# An antibody interface with a virion structural protein

The target was a virion structural protein from unclassified Caudoviricetes, possibly a single domain of it.

Target sequence: MSWILATIVSTGAIGELPVVKEEEVSVSSIEVCRAIIDQHSSLYTRNNWNISYHRGDNSELHVINTNRTTKIIFVCKEKK

Starting antibody Fv, numbered sequentially along each chain: VH: DVQLQESGPSLVKPSQTLSLTCSVTGDSITSDGWSWIRKFPGNRLEYMGYVDTNGDTYYNPSLKSRISITRDTSKNQYYLDLNSVTTEDTATYYCANVFLDYWGQGTLVTVSA VL: DIVLTQSPATLSVTPGNSVSLSCRASQSVSSLLHWYQQKSHESPRLLIKYASIRVSGIPSRFRGRGRGTRFRLSINSVETEDFGMYFCQQDLFFPYTFGGGTKLEIK

Folding the sequences together gives this model.
């Protein structure tokens, strides 16, 4: 079984329809995927982004910048 | 394990403010975002709004000007205030985390004269 | 707002048979579509997140698929405990929205 780190980026000015970009990258294991998410969590926290993430398994992370123009979603998915 | 419990009145009169408390145990409320959801008679669910980890709020435009979500980090609680209620606000109210994988048990609030 | 349209509204099935529930979004929600089960007098229970990821403890007979605007929840060999309401939900665009639900009931 292989794993995917999915990254979904939503960007747009306030009051406009956002542009959504998606990327999937193969990763060797769920543990590698979680480690990457942990690195992102630390980075965005240090840069004062608003953070929400799924506690307990660290398999997903949502971050929103302070002016709310960018939302980034990181999620670990098992490839079937 | 994270647990959520709603509390507040079960009966509110029209034009009054509906006020609910969600008590969170098993984690700090600053480590996640926290939401209010309601289910109307007839099984329609509505996402009312949430407060994020920084304390910023996001409200459904259908409720803007009537809704307020606040939190008290020292009590590990967050709150819903819904102003100027009508009978159409009768619903079961749930607290949940922003990802909706932890839910309270729900509390029925009836708005009636 | 993103409208999620679930069909059918009611699905009658004999236990042991398989079913498929539909959720259609008014515009693309990418993979940010989640499925919930709600039985009478209970809180909603998350079954599938991100269109296809089963939550821990959810039986393998539940399977989600889809991307963009069209999503399905399949239940292989329905068991008696599966009867109840099923909702889809999107959290890409605020306000987050739910579908109108599908009631799964015994035939």
């Amino acid at each position: 079984m292989s794993w995917i780190l999915a990254t979904i980026v939503s960007t747009g000015a306030i009051g406009e329809l956002p542009v959504v970009k998606e990327e999937e990258v193969s990763v060797s294991s769920i543990e590698v995927c979680r480690a990457i998410i942990d690195q992102h969590s630390s980075l965005y926290t240090r840069n004062n982004w608003n953070i929400s993430y799924h506690r307990g398994d660290n398999s997903e992370l949502h971050v929103i910048n302070t002016n709310r123009t960018t939302k980034i979603i990181f999620v670990c998915k098992e490839k079937k | 394990d994270v647990q959520l419990q709603e509390s507040g009145p079960s009966l509110v009169k029209p034009s009054q403010t509906l006020s609910l408390t969600c008590s969170v145990t098993g984690d700090s409320i600053t480590s996640d975002g926290w939401s209010w959801i309601r289910k109307f008679p007839g099984n329609r669910l509505e996402y009312m709004g949430y407060v994020d980890t920084n304390g910023d709020t996001y409200y459904n435009p259908s409720l803007k000007s009537r809704i307020s979500i606040t939190r008290d980090t020292s009590k590990n609680q967050y709150y819903l205030d819904l102003n100027s209620v009508t009978t159409e606000d009768t619903a079961t109210y749930y607290c949940a985390n922003v990802f909706l994988d932890y839910w309270g048990q729900g509390t029925l609030v009836t708005v009636s004269a | 707002d993103i409208v999620l349209t679930q069909s059918p509204a009611t699905l009658s099935v004999t236990p042991g048979n398989s079913v498929s529930l539909s959720c259609r979004a008014s515009q693309s929600v990418s993979s940010l579509l989640h499925w919930y089960q709600q039985k009478s007098h209970e809180s909603p229970r998350l079954l599938i997140k991100y269109a296809s990821i089963r939550v821990s403890g959810i039986p393998s007979r539940f399977r989600g698929r889809g991307r963009g605007t069209r999503f399905r929840l399949s239940i292989n060999s329905v068991e008696t405990e599966d009867f109840g309401m099923y909702f889809c939900q999107q959290d890409l665009f605020f306000p987050y929205t739910f579908g109108g639900g599908t009631k799964l009931e015994i035939k």

All structures and binding effects here were predicted from computer models of the interface, not measured.

## Heavy CDR2 and its surroundings

Our first trial was heavy Asp52→Lys, in CDR2, where the aspartate lay against target Asn50 and hydrogen-bonded to it. With this substitution, predicted binding weakened sharply, and the starting design remained our baseline. The variant had no reliable pose, but a long, positive side chain probably suited this spot poorly, with target Arg68 nearby.

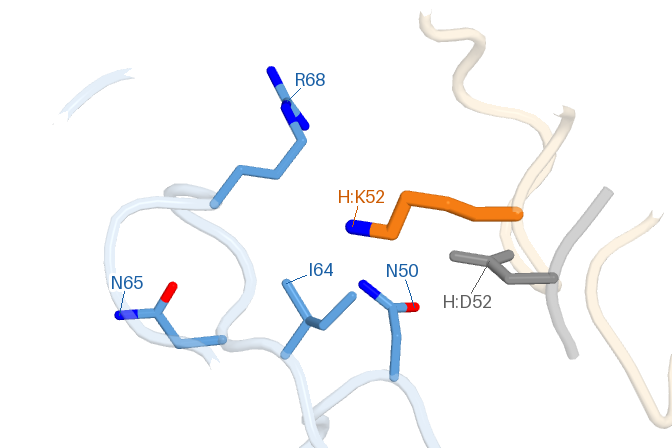
Heavy Asp52→Lys near target Asn50 and Arg68, with the old side chain gray, the new one orange and target residues blue. Here and below, any dashes link polar atoms that lie close in one sampled model; some don't hold up in repeat predictions, and the text doesn't count them.

Next came heavy Asn54→Ala/light Ile53→Thr. The asparagine also hydrogen-bonded to target Asn50, while the isoleucine, in light CDR2, rested against target Lys77. In simulations, this variant was predicted to bind far less favorably than the baseline. Its placement was uncertain. Losing a polar partner or trimming a nonpolar surface could each have hurt, and we could not separate the two.

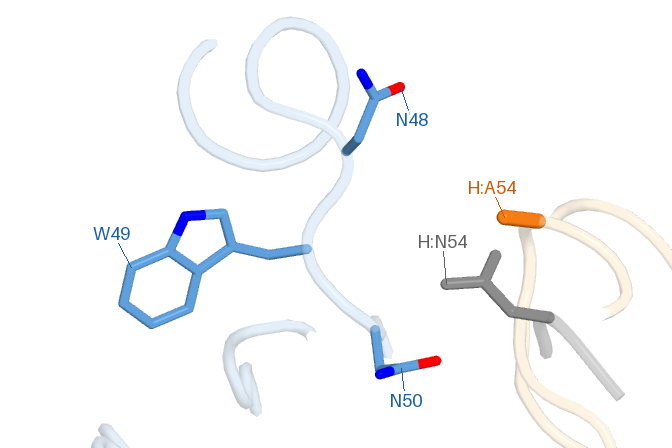
Heavy Asn54→Ala beside target Asn48, Trp49 and Asn50.

## The light chain along the target's strands

Now consider light Leu32→Phe. This CDR1 leucine nestled against two target isoleucines, Ile8 and Ile73. Put simply, the substitution was predicted to make the antibody stick much less tightly. No dependable pose emerged. Both side chains are hydrophobic, so the likely problem was shape: a rigid ring may not fit where a leucine did.

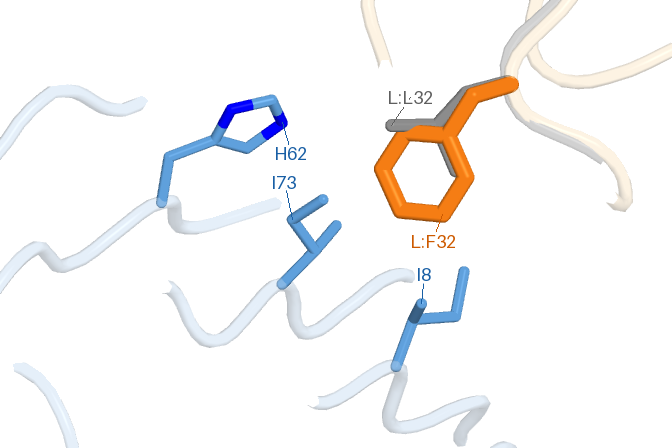
Light Leu32→Phe laid onto the earlier design's pose, near target Ile8, His62 and Ile73.

Light Tyr50→Phe removed a single hydroxyl from CDR2. The tyrosine hydrogen-bonded to target Glu60 and His62 and leaned on Glu60 and Val75. With phenylalanine, predicted binding held roughly steady, and we kept the baseline. The ring retained its packing, while both hydrogen bonds disappeared, as did contacts from heavy Thr53 to target Ile51 and heavy Asp56 to target Asn50. Apparently the ring mattered more than the hydroxyl.

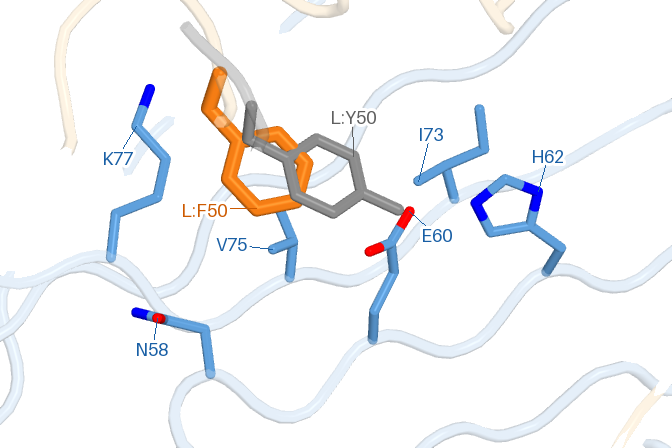
Light Tyr50→Phe among target Glu60, His62, Ile73 and Val75.

Light Ser30→Gly took away a CDR1 side chain that hydrogen-bonded to target Glu22. In the modelled complex, the variant was predicted to bind less favorably than the baseline. We had no trustworthy pose, but glycine offers no hydroxyl to a carboxylate and may also have loosened the loop.

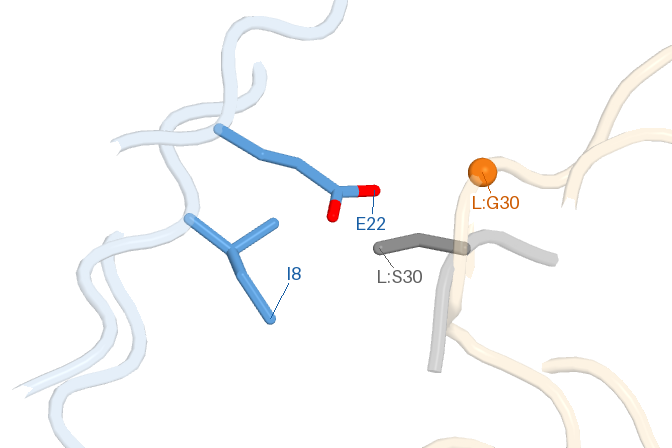
Light Ser30→Gly near target Ile8 and Glu22.

Then came light Ile53→Arg/Leu92→Tyr. Ile53 touched target Lys77, and Leu92, in CDR3, touched target Val20. In short, the pair was predicted to make the antibody hold on far less tightly. The pose was unresolved. An arginine beside the target's lysine might have been repelled, though neither substitution was tested alone.

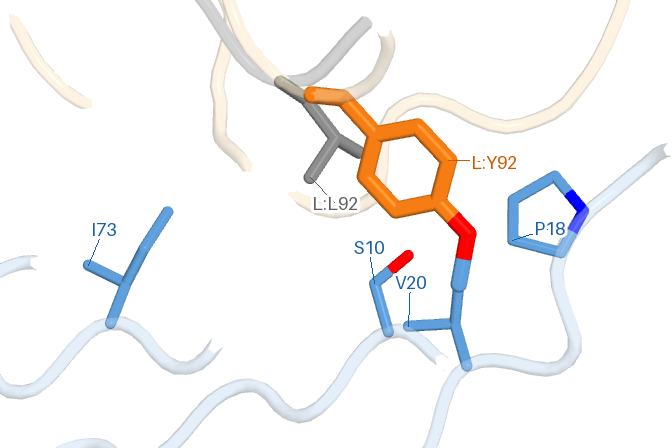
Light Leu92→Tyr near target Pro18, Val20 and Ile73.

## Around target Arg55, Glu60 and Arg68

The next trial combined heavy Tyr102→Leu/light Tyr50→Phe. Heavy Tyr102, in CDR3, only grazed target Arg55, and light Tyr50 made the Glu60, His62 and Val75 contacts we just saw. With both substitutions, computed binding weakened, and the pose was uncertain. Since light Tyr50→Phe alone had been about neutral, suspicion fell on the leucine or on the combination.

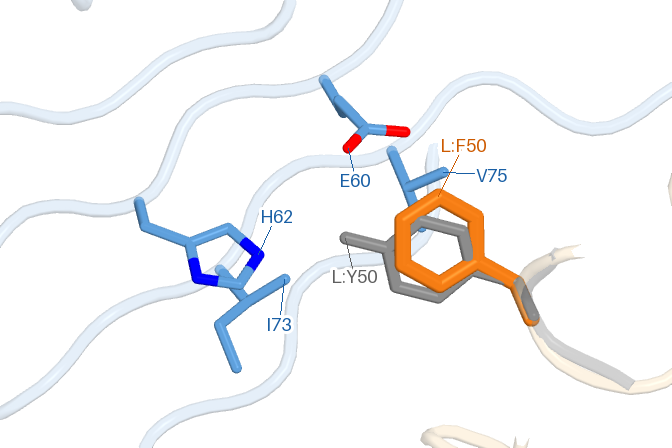
Light Tyr50→Phe laid onto the earlier design's pose, beside target Glu60, His62 and Val75.

Heavy Thr57→Ala altered a CDR2 residue whose backbone hydrogen-bonded to target Arg68. In simulations, the variant was predicted to bind less favorably than the baseline, and it found no convincing pose. Alanine keeps the same backbone groups, so the contacts did not explain this. Perhaps threonine helped shape the loop.

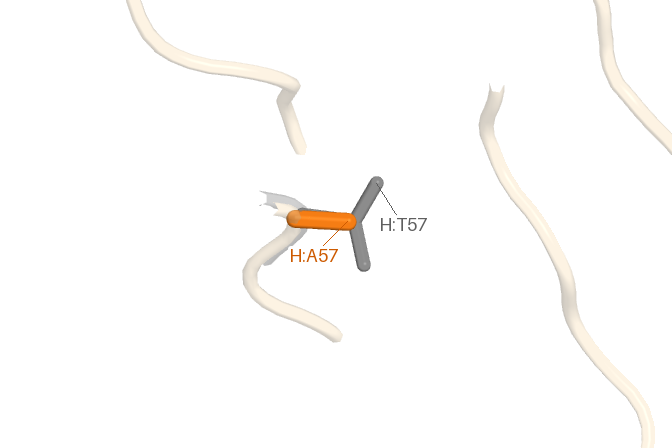
Heavy Thr57→Ala, with no target residue close enough to be drawn.

In heavy Tyr102→Phe/light Leu32→Phe, the tyrosine had brushed target Arg55 and the leucine had met target Ile8 and Ile73. Simply put, the antibody was predicted to stick much less tightly. We could not place it with confidence. Light Leu32→Phe had caused a large drop by itself, so we learned little about the heavy-chain substitution.

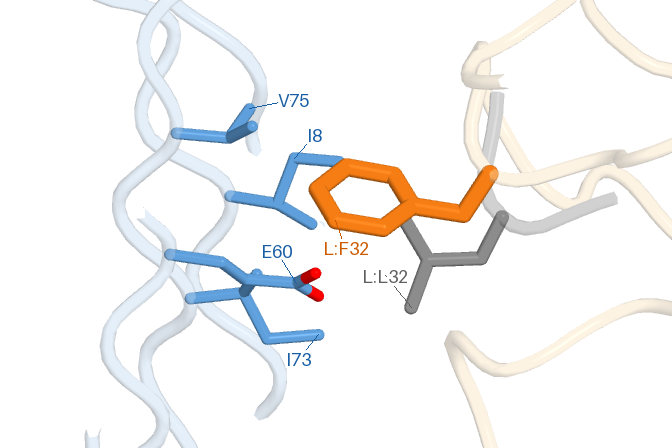
Light Leu32→Phe near target Ile8, Ile73 and Val75.

Next was heavy Asp27→Phe/Phe99→Glu. Asp27, in CDR1, formed a salt bridge with target Arg55. Phe99, in CDR3, spread across target Ser52, Tyr53, His54, Glu60 and His62. With these substitutions, predicted binding fell. No firm pose was available, and giving up either the charge pair or the broad aromatic contact could have been responsible.

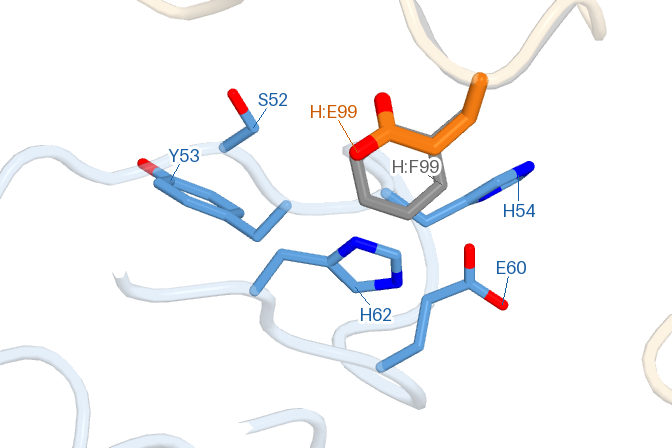
Heavy Phe99→Glu laid onto the earlier design's pose, facing target Ser52, Tyr53, His54, Glu60 and His62.

Heavy Trp34→Glu replaced a CDR1 residue that only skimmed target Arg55. The variant was computed to bind about as favorably as the baseline, which stayed in place. The glutamate made no lasting target contact, and heavy Thr53 lost touch with target Ile51. An opposite charge in the neighborhood was evidently not enough to make a salt bridge.

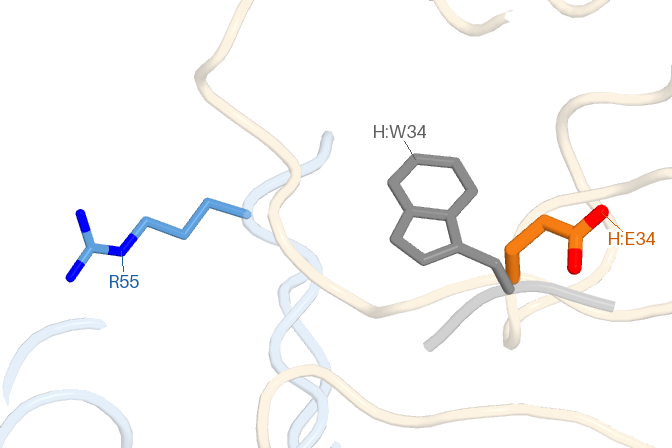
Heavy Trp34→Glu near target Arg55.

Light Lys49→Arg/Tyr96→Arg changed two polar contacts. Framework Lys49 formed a salt bridge with target Glu60, and Tyr96, in CDR3, hydrogen-bonded to target Lys71. Put plainly, the pair was predicted to loosen the antibody's grip greatly. Without a reliable pose we could only speculate: light Arg96 may have repelled target Lys71, or the bulkier light Arg49 may have fitted poorly.

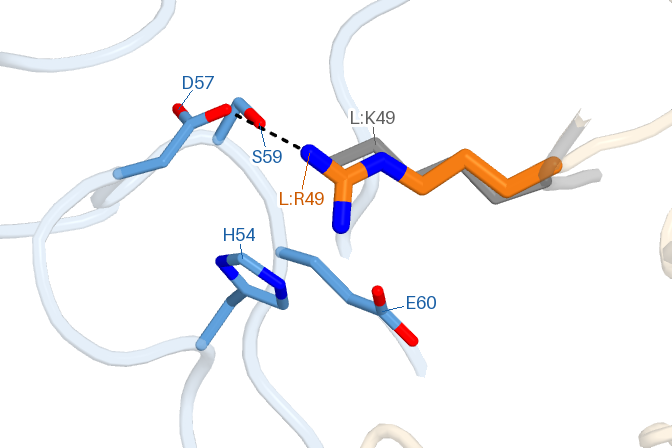
Light Lys49→Arg near target His54, Asp57 and Glu60.

## The CDR3 loops and their neighbors

Heavy Phe99→Glu was then tried alone, replacing the ring that covered target Ser52, Tyr53, His54, Glu60 and His62. With glutamate there, predicted binding weakened. The pose was again doubtful, but a carboxylate would give up the flat packing surface and bring negative charge near target Glu60. This could have accounted for the earlier result with heavy Asp27→Phe, whose own effect remained unknown.

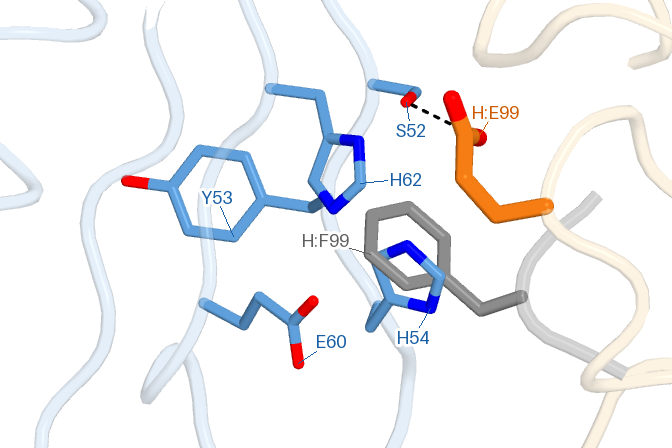
Heavy Phe99→Glu near target Ser52, Tyr53, His54, Glu60 and His62.

Heavy Phe99→Tyr added a hydroxyl to that same ring. In simulations, this variant was predicted to bind more favorably than the baseline, and it became the new one. The tyrosine lay against target His54 and His62 and hydrogen-bonded to Ser52, so the patch seemed to suit an aromatic ring with a neutral polar tip.

The pose also shifted, which may have contributed. Heavy Asp52 gained a salt bridge with target Arg68, light Ser30 reached target Val20, and the backbone of light Ser31 hydrogen-bonded to target Glu22. Meanwhile, heavy CDR2 gave up some contacts with target Asn50 and Ile51.

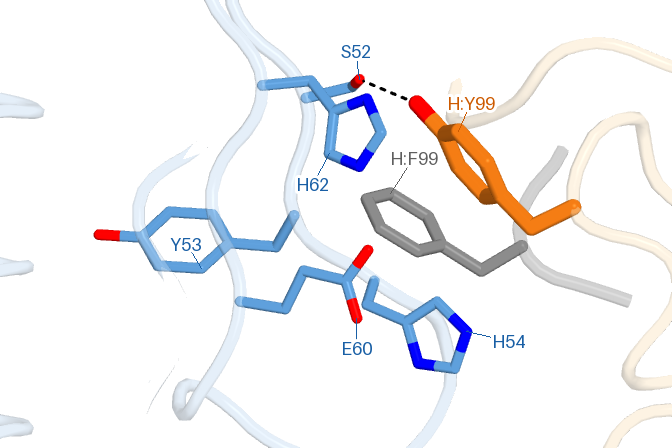
Heavy Phe99→Tyr beside target Ser52, His54 and His62.

On that baseline came heavy Ser31→Lys/light Phe93→Met. The CDR1 serine had no persistent target contact, and the CDR3 phenylalanine now lay along target Gly15, Glu16 and Leu17. In short, the pair was predicted to make the antibody stick more tightly, and both substitutions were carried forward.

The lysine just brushed target Ile51 and Ser52, and the methionine settled against target Glu16 and Leu17. Heavy Tyr58 and light Phe94 both gained contact with target Ile14, while the recent light Ser30 and Ser31 contacts were lost. A flexible methionine may have let the loops fit together better, but we could not divide the credit.

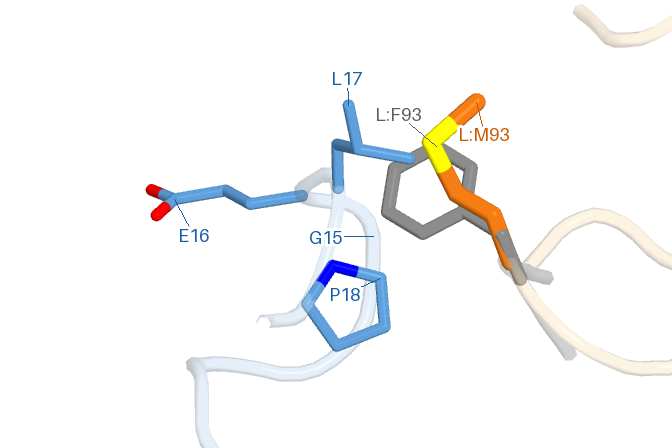
Light Phe93→Met along target Gly15, Glu16, Leu17 and Pro18.

Next door, light Leu92→Phe replaced a side chain that, in this baseline, rested on target Pro18. With phenylalanine, predicted binding improved, and we kept the substitution. The ring spanned target Leu17, Pro18 and Val20, and light Ser31 regained its backbone hydrogen bond to target Glu22. Broader nonpolar coverage was the likely reason. The earlier tyrosine here had come with a second substitution and a different baseline, so it was no test of aromatic rings as such.

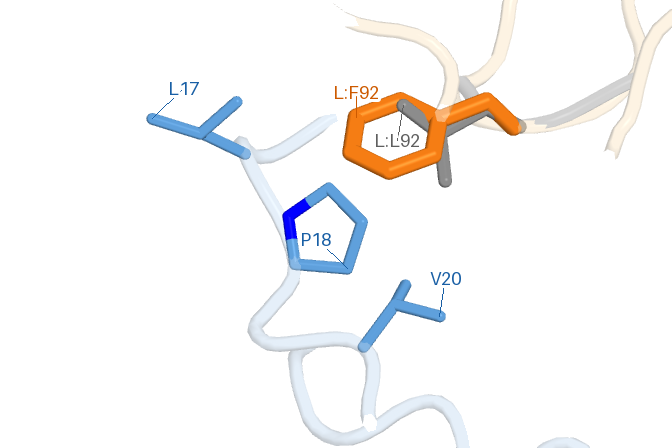
Light Leu92→Phe against target Leu17, Pro18 and Val20.

## The complex as a whole

The best design carried heavy Ser31→Lys/Phe99→Tyr and light Leu92→Phe/Phe93→Met. It was predicted to bind far better than the starting antibody, with a confidently modelled interface.

Its sequence: VH: DVQLQESGPSLVKPSQTLSLTCSVTGDSITKDGWSWIRKFPGNRLEYMGYVDTNGDTYYNPSLKSRISITRDTSKNQYYLDLNSVTTEDTATYYCANVYLDYWGQGTLVTVSA VL: DIVLTQSPATLSVTPGNSVSLSCRASQSVSSLLHWYQQKSHESPRLLIKYASIRVSGIPSRFRGRGRGTRFRLSINSVETEDFGMYFCQQDFMFPYTFGGGTKLEIK

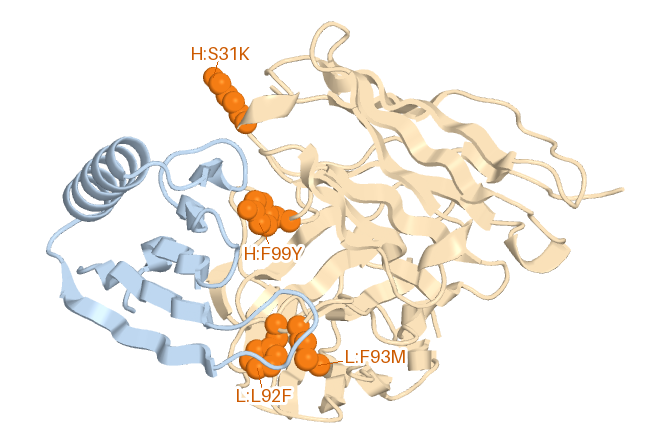
The whole final complex, with the target pale blue, the antibody pale orange and side chains that differ from the start as orange spheres.

So what did this target want? The predictions favored an aromatic ring at heavy 99, against target His54 and His62. Tyrosine did best, although its hydrogen bond to target Ser52 did not persist in the final model. They also favored nonpolar coverage from target Ile14 to Val20, supplied by light Phe92, Met93 and Phe94 and heavy Tyr58. Light 50 contributed a ring over target Glu60 and Val75, and its hydroxyl seemed optional.

Around this packing, the favored design matched the target's charges. Heavy Asp52 and Asp56 paired with target Arg68, and light Lys49 with target Glu60. Light Ser30, Ser31 and Arg67 engaged target Glu22, while heavy Asp101 and Tyr102 met target Arg55.

The predictions argued most strongly against lysine at heavy 52 and phenylalanine at light 32, and also against glutamate at heavy 99, glycine at light 30 and alanine at heavy 57. Placing arginine opposite the target's lysines looked unfavorable too, though that evidence came only from paired substitutions.